# Reshaping a nanobody's interface with FKBP1A

The starting design is a nanobody modelled against the peptidyl-prolyl cis-trans isomerase FKBP1A, with its CDR3 loop reaching into an aromatic pocket. Every structure and outcome here is computed, and none comes from a binding measurement.

Target sequence: MGVQVETISSGDGRTFPKRGQTCVVHYTGMLEDGKKFDSSRDRNKPFKFTLGKQEVIRGWEEGVAQMSVGQRAKLIISPDYAYGATGHPGIIPPHATLVFDVELLKLE

Starting nanobody: DVQLQESGGGLVQAGGSLRLSCAASGSLSDFSYVGWWRQAPGKEREFVARISHDGSTKLADSVKGRFTISIDSAENTLALQMNRLKPEDTAVYYCFAFGMIDYWGQGTQVTVSS

The predicted pose of the binder on its target:
């Protein structure tokens, strides 16, 4: 299990995030049934995280690292690469497989 | 780094009220969810309440009708109004902010005496 990366739109195919770089993305997070739980697009503000700092779930660490700049992809993330048996009460249920629509806008 | 600081905890008699505040170093509007958790000694953390970016709220069943969660956008603070407190509400209360990254405050103690 882990993370599956399914391309929606191709990126440049050559500029990939490296450990220590800040990834600037837009994302929509959904439960396996398609219910949205989170979206940077709803906030009209791209989300930033630094690759390799483990500040996001493991599925993002491994999944976004496989994306090139400009790529939009679906990340299908098993519970053990997401929030596991605990979930995030009030937001994400226990044992949830998550589906993210992620667009890698740029690296900084 | 976003820093969260809780205040307003204390000792109160059962049936009383407290209002907790959480100040943030970054804008609370940058997060999909902001809210409160609590942890009593020897127990797992328990969800209390949260507000999503669109303003919708969710409260745990154990506090519905007694607690109210709110944001003061001008002051960039999150509040938890706690009414009709019970000894079972005794816990350390933590402010949290979530938008793929989790941020937690240091906690503030609430003690409800019978």
């Amino acid at each position: 299990m882990g993370v599956q990366v399914e391309t929606i739109s191709s990126g440049d195919g050559r500029t990939f995030p490296k450990r220590g770089q800040t990834c600037v993305v837009h994302y929509t997070g959904m439960l396996e049934d398609g219910k949205k739980f989170d979206s940077s697009r709803d906030r009209n503000k791209p989300f930033k995280f630094t690759l390799g700092k483990q500040e996001v779930i493991r599925g993002w660490e491994e999944g976004v690292a496989q994306m090139s700049v400009g790529q939009r992809a679906k990340l299908i993330i098993s519970p053990d690469y997401a929030y596991g048996a605990t979930g995030h009460p009030g937001i994400i249920p226990p044992h949830a497989t998550l589906v993210f629509d992620v667009e890698l806008l740029k690296l900084e | 780094d976003v820093q969260l600081q809780e205040s307003g905890g204390g000792l109160v008699q059962a049936g009383g009220s407290l209002r907790l505040s959480c100040a943030a170093s970054g804008s609370l509007s940058d997060f999909s969810y902001v809210g409160w958790w609590r942890q009593a000694p020897g127990k797992e953390r328990e969800f209390v309440a949260r507000i999503s970016h669109d303003g919708s709220t969710k409260l745990a069943d154990s506090v519905k009708g007694r607690f109210t969660i709110s944001i003061d956008s001008a002051e960039n603070t999150l509040a938890l109004q706690m009414n009709r407190l019970k000894p079972e509400d005794t816990a350390v209360y933590y402010c949290f902010a979530f938008g793929m990254i989790d941020y937690w405050g240091q906690g503030t103690q609430v003690t409800v005496s019978s």

Numbering is sequential along each chain and follows no antibody scheme. Binder Met100 occupies the pocket formed by target Tyr27, Phe47, Ile57, Trp60 and Phe100. Binder Phe96 and Phe98, with framework and CDR2 residues, meet the target loop from His88 to Ile91. CDR1 faces the target's charged Asp38, Arg43 and Lys45.

Each step applies swaps to the template, meaning the best design so far.

## Step 1: S32Y and F98Y

What do new tyrosines in CDR1 and CDR3 do?

Prediction: The pair is far inferior by the score. In the template, Ser32 hydrogen-bonds to target Asp38 and Arg43, while Phe98 touches target Tyr83, His88 and Ile91. The variant cannot be placed reliably, so its contacts offer no explanation.

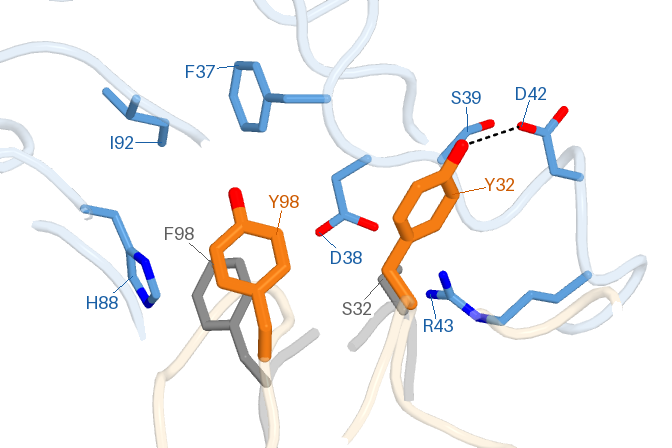
F98Y and S32Y near target Asp38, Arg43 and His88, with old side chains gray, new ones orange and target residues blue. Only one of the repeated predictions is pictured each time, with dashes for its possible hydrogen bonds; some don't hold up in repeat predictions, and the text doesn't count them.

## Step 2: F98W and M100L

How does CDR3 fare with a larger ring and a branched pocket residue?

Prediction: These swaps are superior by the score and enter the template. Trp98 keeps the phenylalanine's partners and adds target Phe37 and Asp38. Leu100 stays in the pocket without reaching target Ile57, and binder Phe96 loses target His88. The broader ring may supply the gain, but neither swap is tested alone.

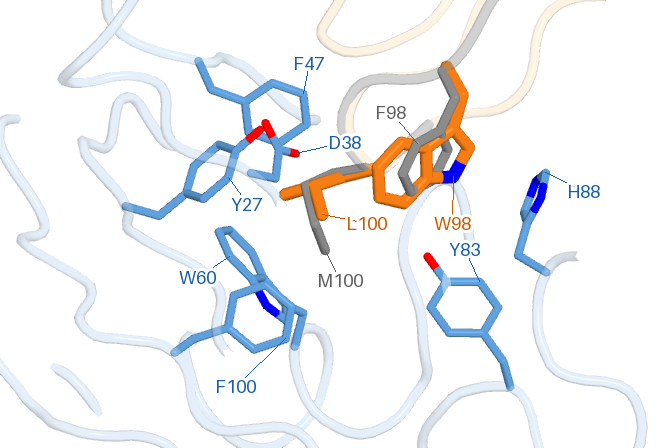
M100L and F98W among target Tyr27, Asp38, Trp60 and His88.

## Step 3: K58L, G99E and I101R

What if CDR2 loses a charge while CDR3 gains an acid and a base?

Prediction: The combination is expected to be beneficial, and all three swaps carry forward. Glu99 forms a salt bridge with target Arg43, where glycine offered little contact. Arg101 keeps isoleucine's contacts with target Phe47 and Glu55, adding a salt bridge to the latter and a hydrogen bond to the target's Lys48 backbone. Leu58, like lysine, touches target Gly90. Charge pairing is the likely advantage.

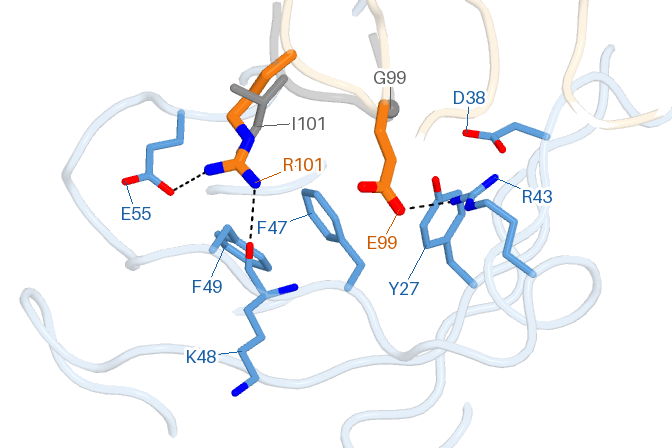
I101R and G99E with target Arg43, Phe47, Lys48 and Glu55.

## Step 4: Y33W, L58F and L100F

How does the interface respond to more aromatic bulk?

Prediction: By the score, this variant is far inferior. Template residues Tyr33, Leu58 and Leu100 meet the target's Phe37, Gly90 and pocket, respectively. Their replacements yield no dependable binding arrangement, so crowding is only a guess.

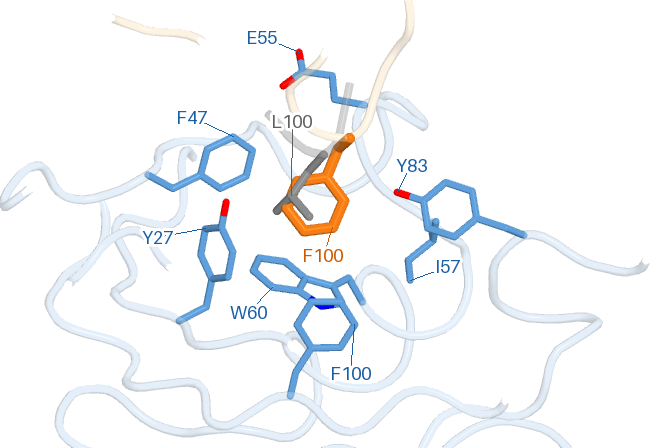
L100F amid target Tyr27, Phe47, Trp60 and Phe100.

## Step 5: S32G

What happens when binder position 32 loses its side chain?

Prediction: S32G is modelled as beneficial and joins the template. Serine hydrogen-bonds to target Asp38 and Arg43, whereas glycine only grazes them. The contacts do not explain the gain, though glycine may relieve crowding or allow a more comfortable backbone shape.

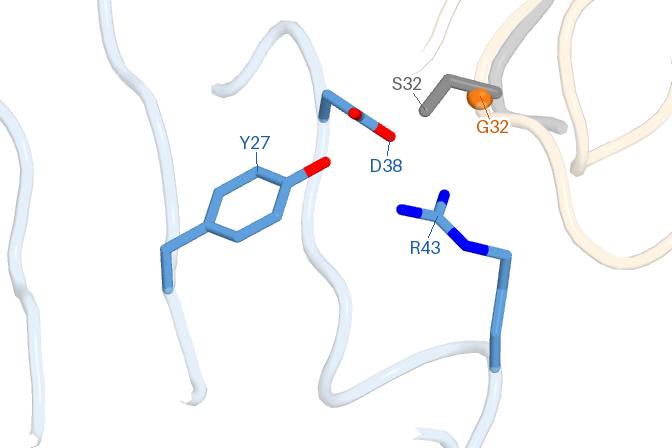
S32G beside target Tyr27, Asp38 and Arg43.

## Step 6: Y33F

Does the hydroxyl of binder Tyr33 matter?

Prediction: Y33F is predicted to be neutral, and the template keeps tyrosine. The hydrogen bond to the target's Phe37 backbone disappears, but the ring still lies against target Phe37 and Ile91. The hydroxyl therefore seems dispensable.

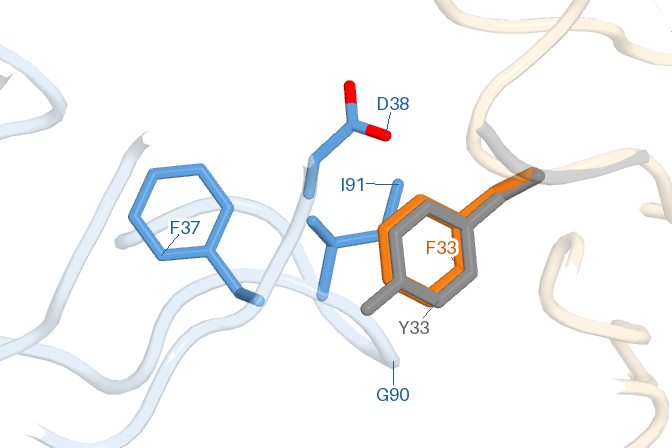
Y33F next to target Phe37 and Ile91.

## Step 7: Y33I, F96T and R101W

What follows from removing two rings and adding one elsewhere?

Prediction: The computed effect is strongly deleterious. In the template, Tyr33 and Phe96 touch target Ile91, and Arg101 pairs with target Glu55. Tryptophan cannot make that salt bridge, but without a trustworthy model of the complex the cause stays open.

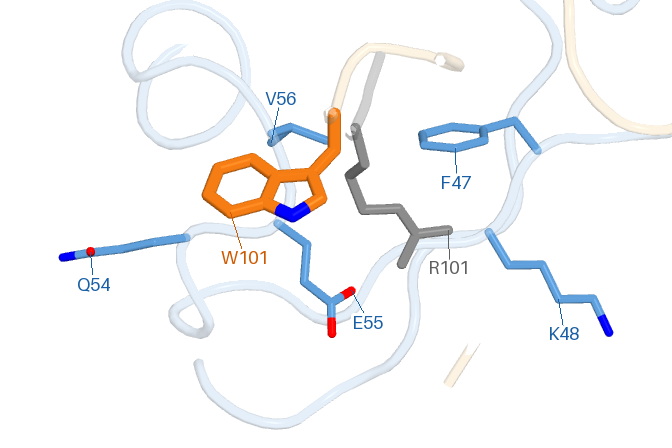
R101W near target Phe47, Lys48 and Glu55.

## Step 8: Y33D and F96L

Can aspartate and leucine stand in for these aromatics?

Prediction: The pair is inferior by the score. Asp33 retains target Ile91 but loses tyrosine's packing and hydrogen bond with target Phe37. Leu96 gives up target Ile91 and merely brushes target His88. Thinner hydrophobic coverage probably accounts for the decline.

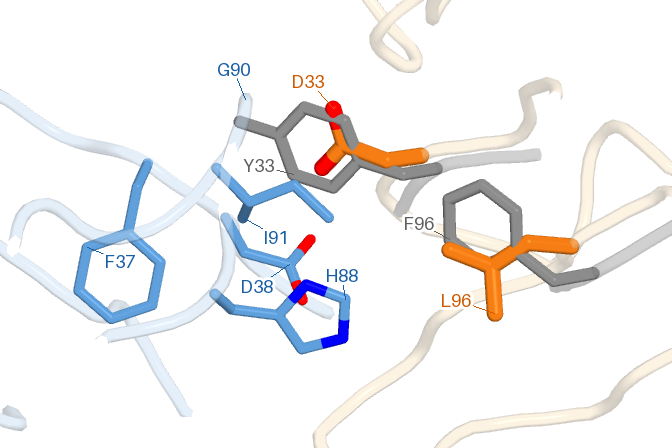
Y33D and F96L with target Phe37, His88 and Ile91.

## Step 9: D30R, G32D and L58I

What comes of rearranging CDR1's charges alongside a conservative CDR2 swap?

Prediction: The set is predicted to be strongly deleterious. Arg30 loses aspartate's salt bridge to target Lys45. Asp32 gains one with target Arg43 and hydrogen-bonds to target Tyr27, but sits close to the target's negative Asp38. Ile58 still touches target Gly90, while binder Tyr33, Phe47 and His53 shed contacts. Charge mismatch plausibly outweighs the new bonds.

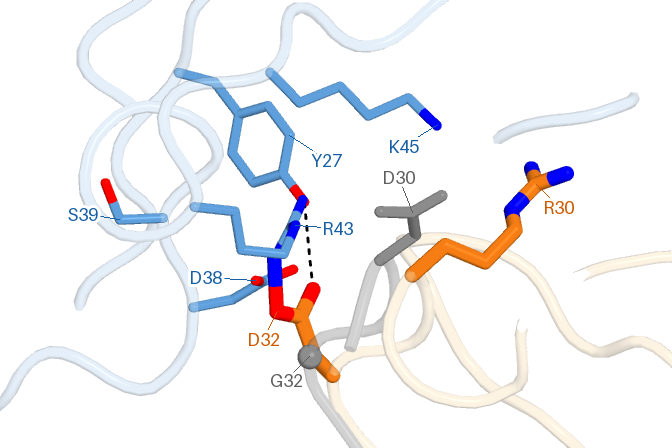
G32D and D30R facing target Asp38, Arg43 and Lys45.

## Step 10: H53F and L100F

How do phenylalanines fare in CDR2 and the pocket?

Prediction: Together they are inferior by the score. Phe53 keeps histidine's contact with target Arg43 and adds target Asp42. Binder Phe100 reaches target Val56 and Ile57, but loses target Tyr27 and the backbone hydrogen bond to target Tyr83. The larger residue may seat the loop less well.

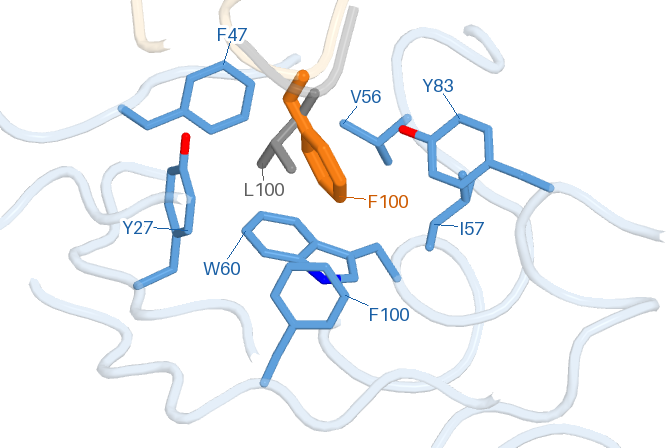
L100F surrounded by target Tyr27, Val56, Ile57 and Tyr83.

## Step 11: W98D and L100W

What if tryptophan moves to the pocket position, leaving an acid behind?

Prediction: A strongly deleterious effect is expected. Trp98 spans target Phe37, Asp38, His88 and Ile91 in the template, with Leu100 in the pocket. No reliable placement emerges for the variant. Repulsion from target Asp38 and an overfilled pocket are both possible causes.

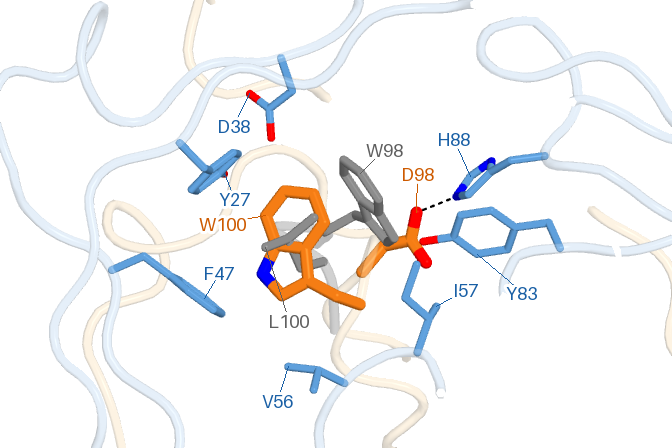
L100W and W98D near target Tyr27, Asp38, Phe47 and His88.

## Step 12: W98L

Can leucine do the job of binder Trp98?

Prediction: W98L alone is far inferior by the score. Leucine keeps target His88 and Ile91 and gains Tyr83, but loses Phe37 and Asp38. Binder Glu99 and Arg101 also lose contacts, although Leu100 picks up target Val56. Tryptophan's broad ring seems to help position the rest of CDR3.

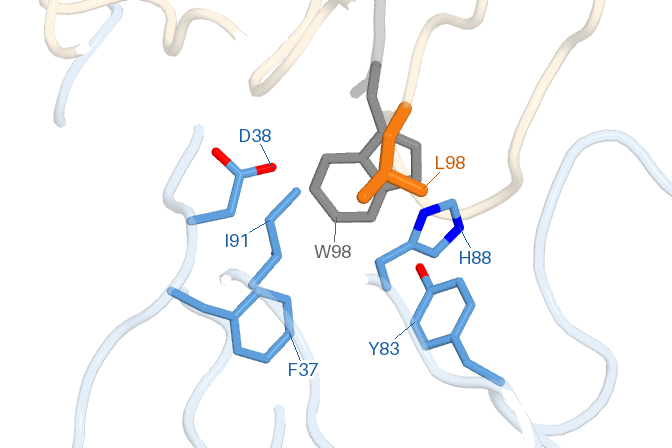
W98L among target Phe37, Asp38, Tyr83, His88 and Ile91.

## Step 13: S29V, L58D and W98L

Does that leucine behave differently with swaps in CDR1 and CDR2?

Prediction: This combination is also far inferior to the template by the score. Leu98 now misses target Ile91 as well as Phe37 and Asp38. Val29 loses serine's faint contact with target Arg43, and Asp58 leaves target Gly90. New contacts from binder Arg50 and Leu100 apparently cannot compensate.

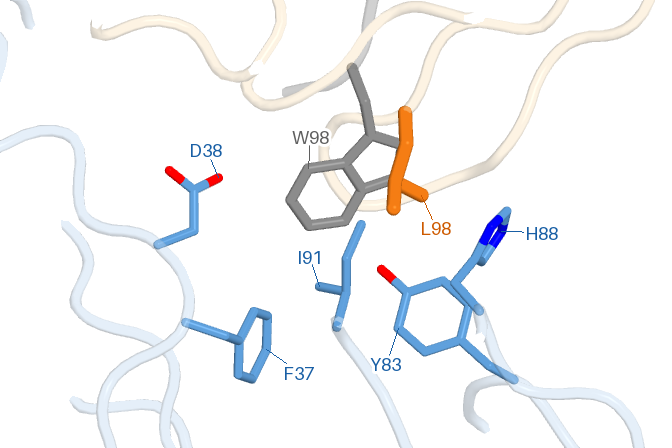
W98L with target Phe37, Tyr83, His88 and Ile91.

## Step 14: G32T

What does returning a hydroxyl to binder position 32 do?

Prediction: G32T is computed to be deleterious. Unlike glycine, threonine hydrogen-bonds to target Asp38 and Arg43, but binder Tyr33 stops resting against target Phe37. As with serine, a side chain here seems to cost more than its bonds return.

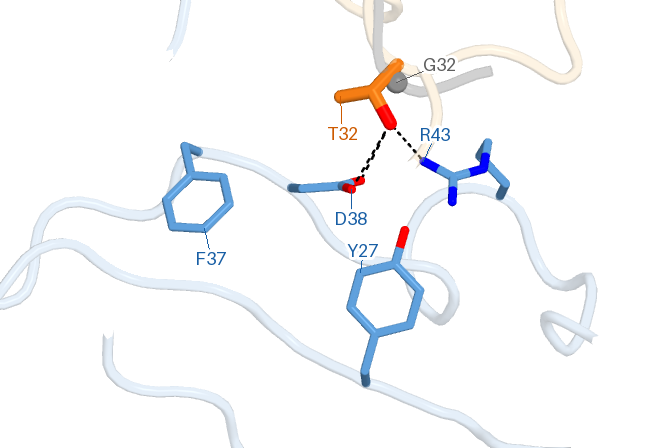
G32T beside target Phe37, Asp38 and Arg43.

## Step 15: D30T, F31Y and L58I

How do two hydroxyl-bearing CDR1 residues and a leucine isomer fare?

Prediction: By the score, the result is inferior. Thr30 keeps the backbone hydrogen bond to target Arg43 but lacks the salt bridge to target Lys45. Binder positions 31 and 58 keep their previous contacts, which makes the missing charge the likeliest cause.

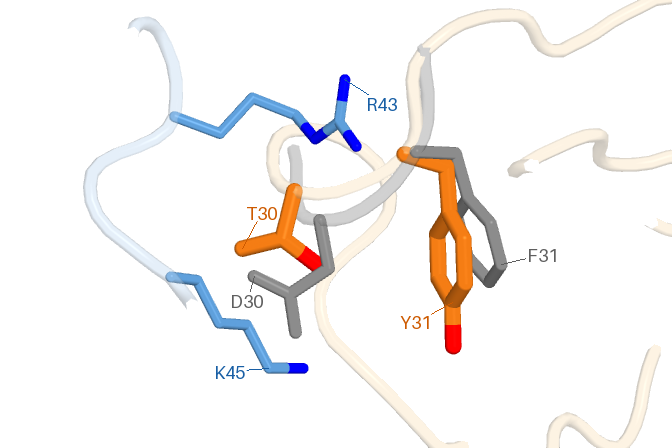
D30T and F31Y near target Arg43 and Lys45.

## Step 16: R101H

Can histidine replace binder Arg101?

Prediction: The swap is predicted to be deleterious. Histidine hydrogen-bonds to the target's Glu55 backbone, but forfeits arginine's salt bridge and its contacts with target Phe47 and Lys48. Binder Glu99 also ends up near the like-charged target Asp38. Both reach and positive charge appear useful here.

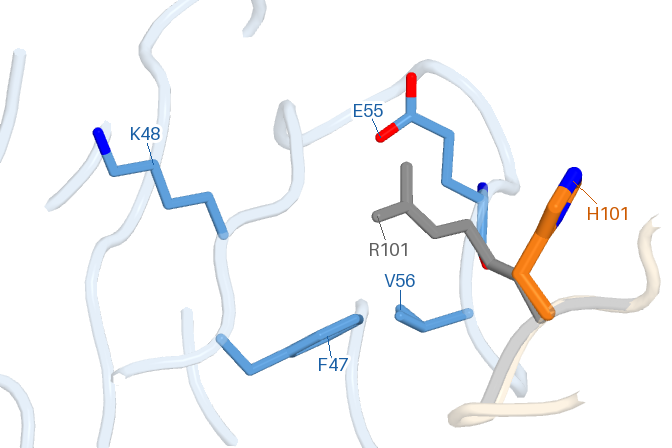
R101H with target Phe47, Lys48 and Glu55.

## Step 17: H53F and E99L

What if the binder residues around target Arg43 become hydrophobic?

Prediction: The pair is far inferior by the score. Phe53 again adds target Asp42. Leu99 retains only target Phe47, losing Tyr27 and the salt bridge to Arg43, while binder Arg101 loses its own bridge and other contacts. Glu99 may help hold this polar network together.

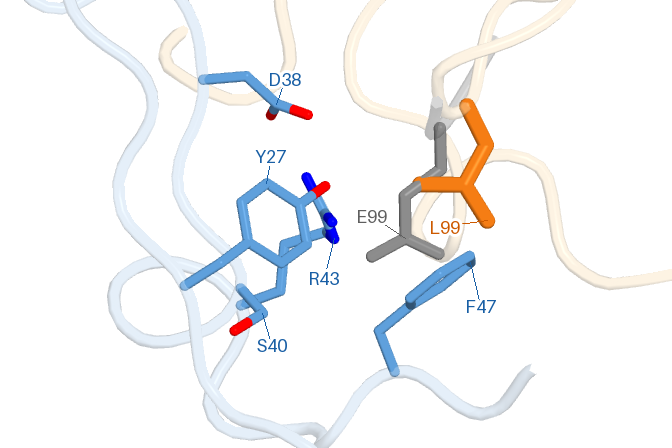
E99L among target Tyr27, Arg43 and Phe47.

## What FKBP1A wants from a binder

The best design is the template from step 5, carrying S32G, K58L, F98W, G99E, M100L and I101R. It is far superior to the start by the score, and its interface is predicted with confidence.

Final nanobody: DVQLQESGGGLVQAGGSLRLSCAASGSLSDFGYVGWWRQAPGKEREFVARISHDGSTLLADSVKGRFTISIDSAENTLALQMNRLKPEDTAVYYCFAWELRDYWGQGTQVTVSS

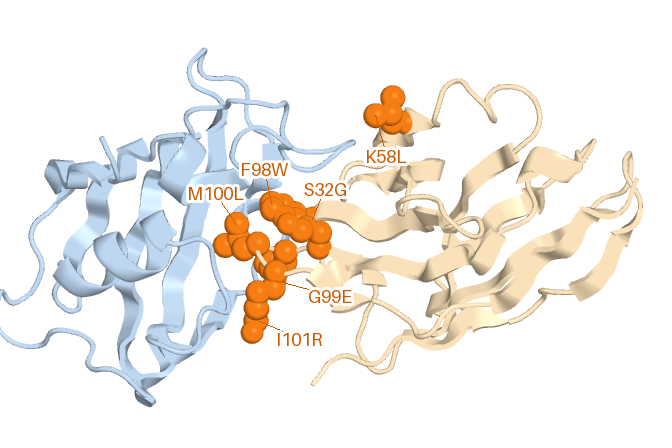
The final complex, with the target pale blue, the binder pale orange and side chains that differ from the start as orange spheres.

The predictions favor an interface carried by CDR3. That means a broad tryptophan at 98, a moderately sized hydrophobic residue such as leucine at 100, and Glu99 and Arg101 paired with target Arg43 and Glu55. Single swaps support the choices at 98 and 101, while the evidence for 99 and 100 comes from combinations.

Around that core, the models prefer an acid at binder position 30, glycine at 32, and aromatic rings at 33 and 96, with tyrosine and phenylalanine about equal at 33. They disfavor the variants that put aromatics at 100, remove salt bridges or give position 32 a side chain, even one that adds hydrogen bonds.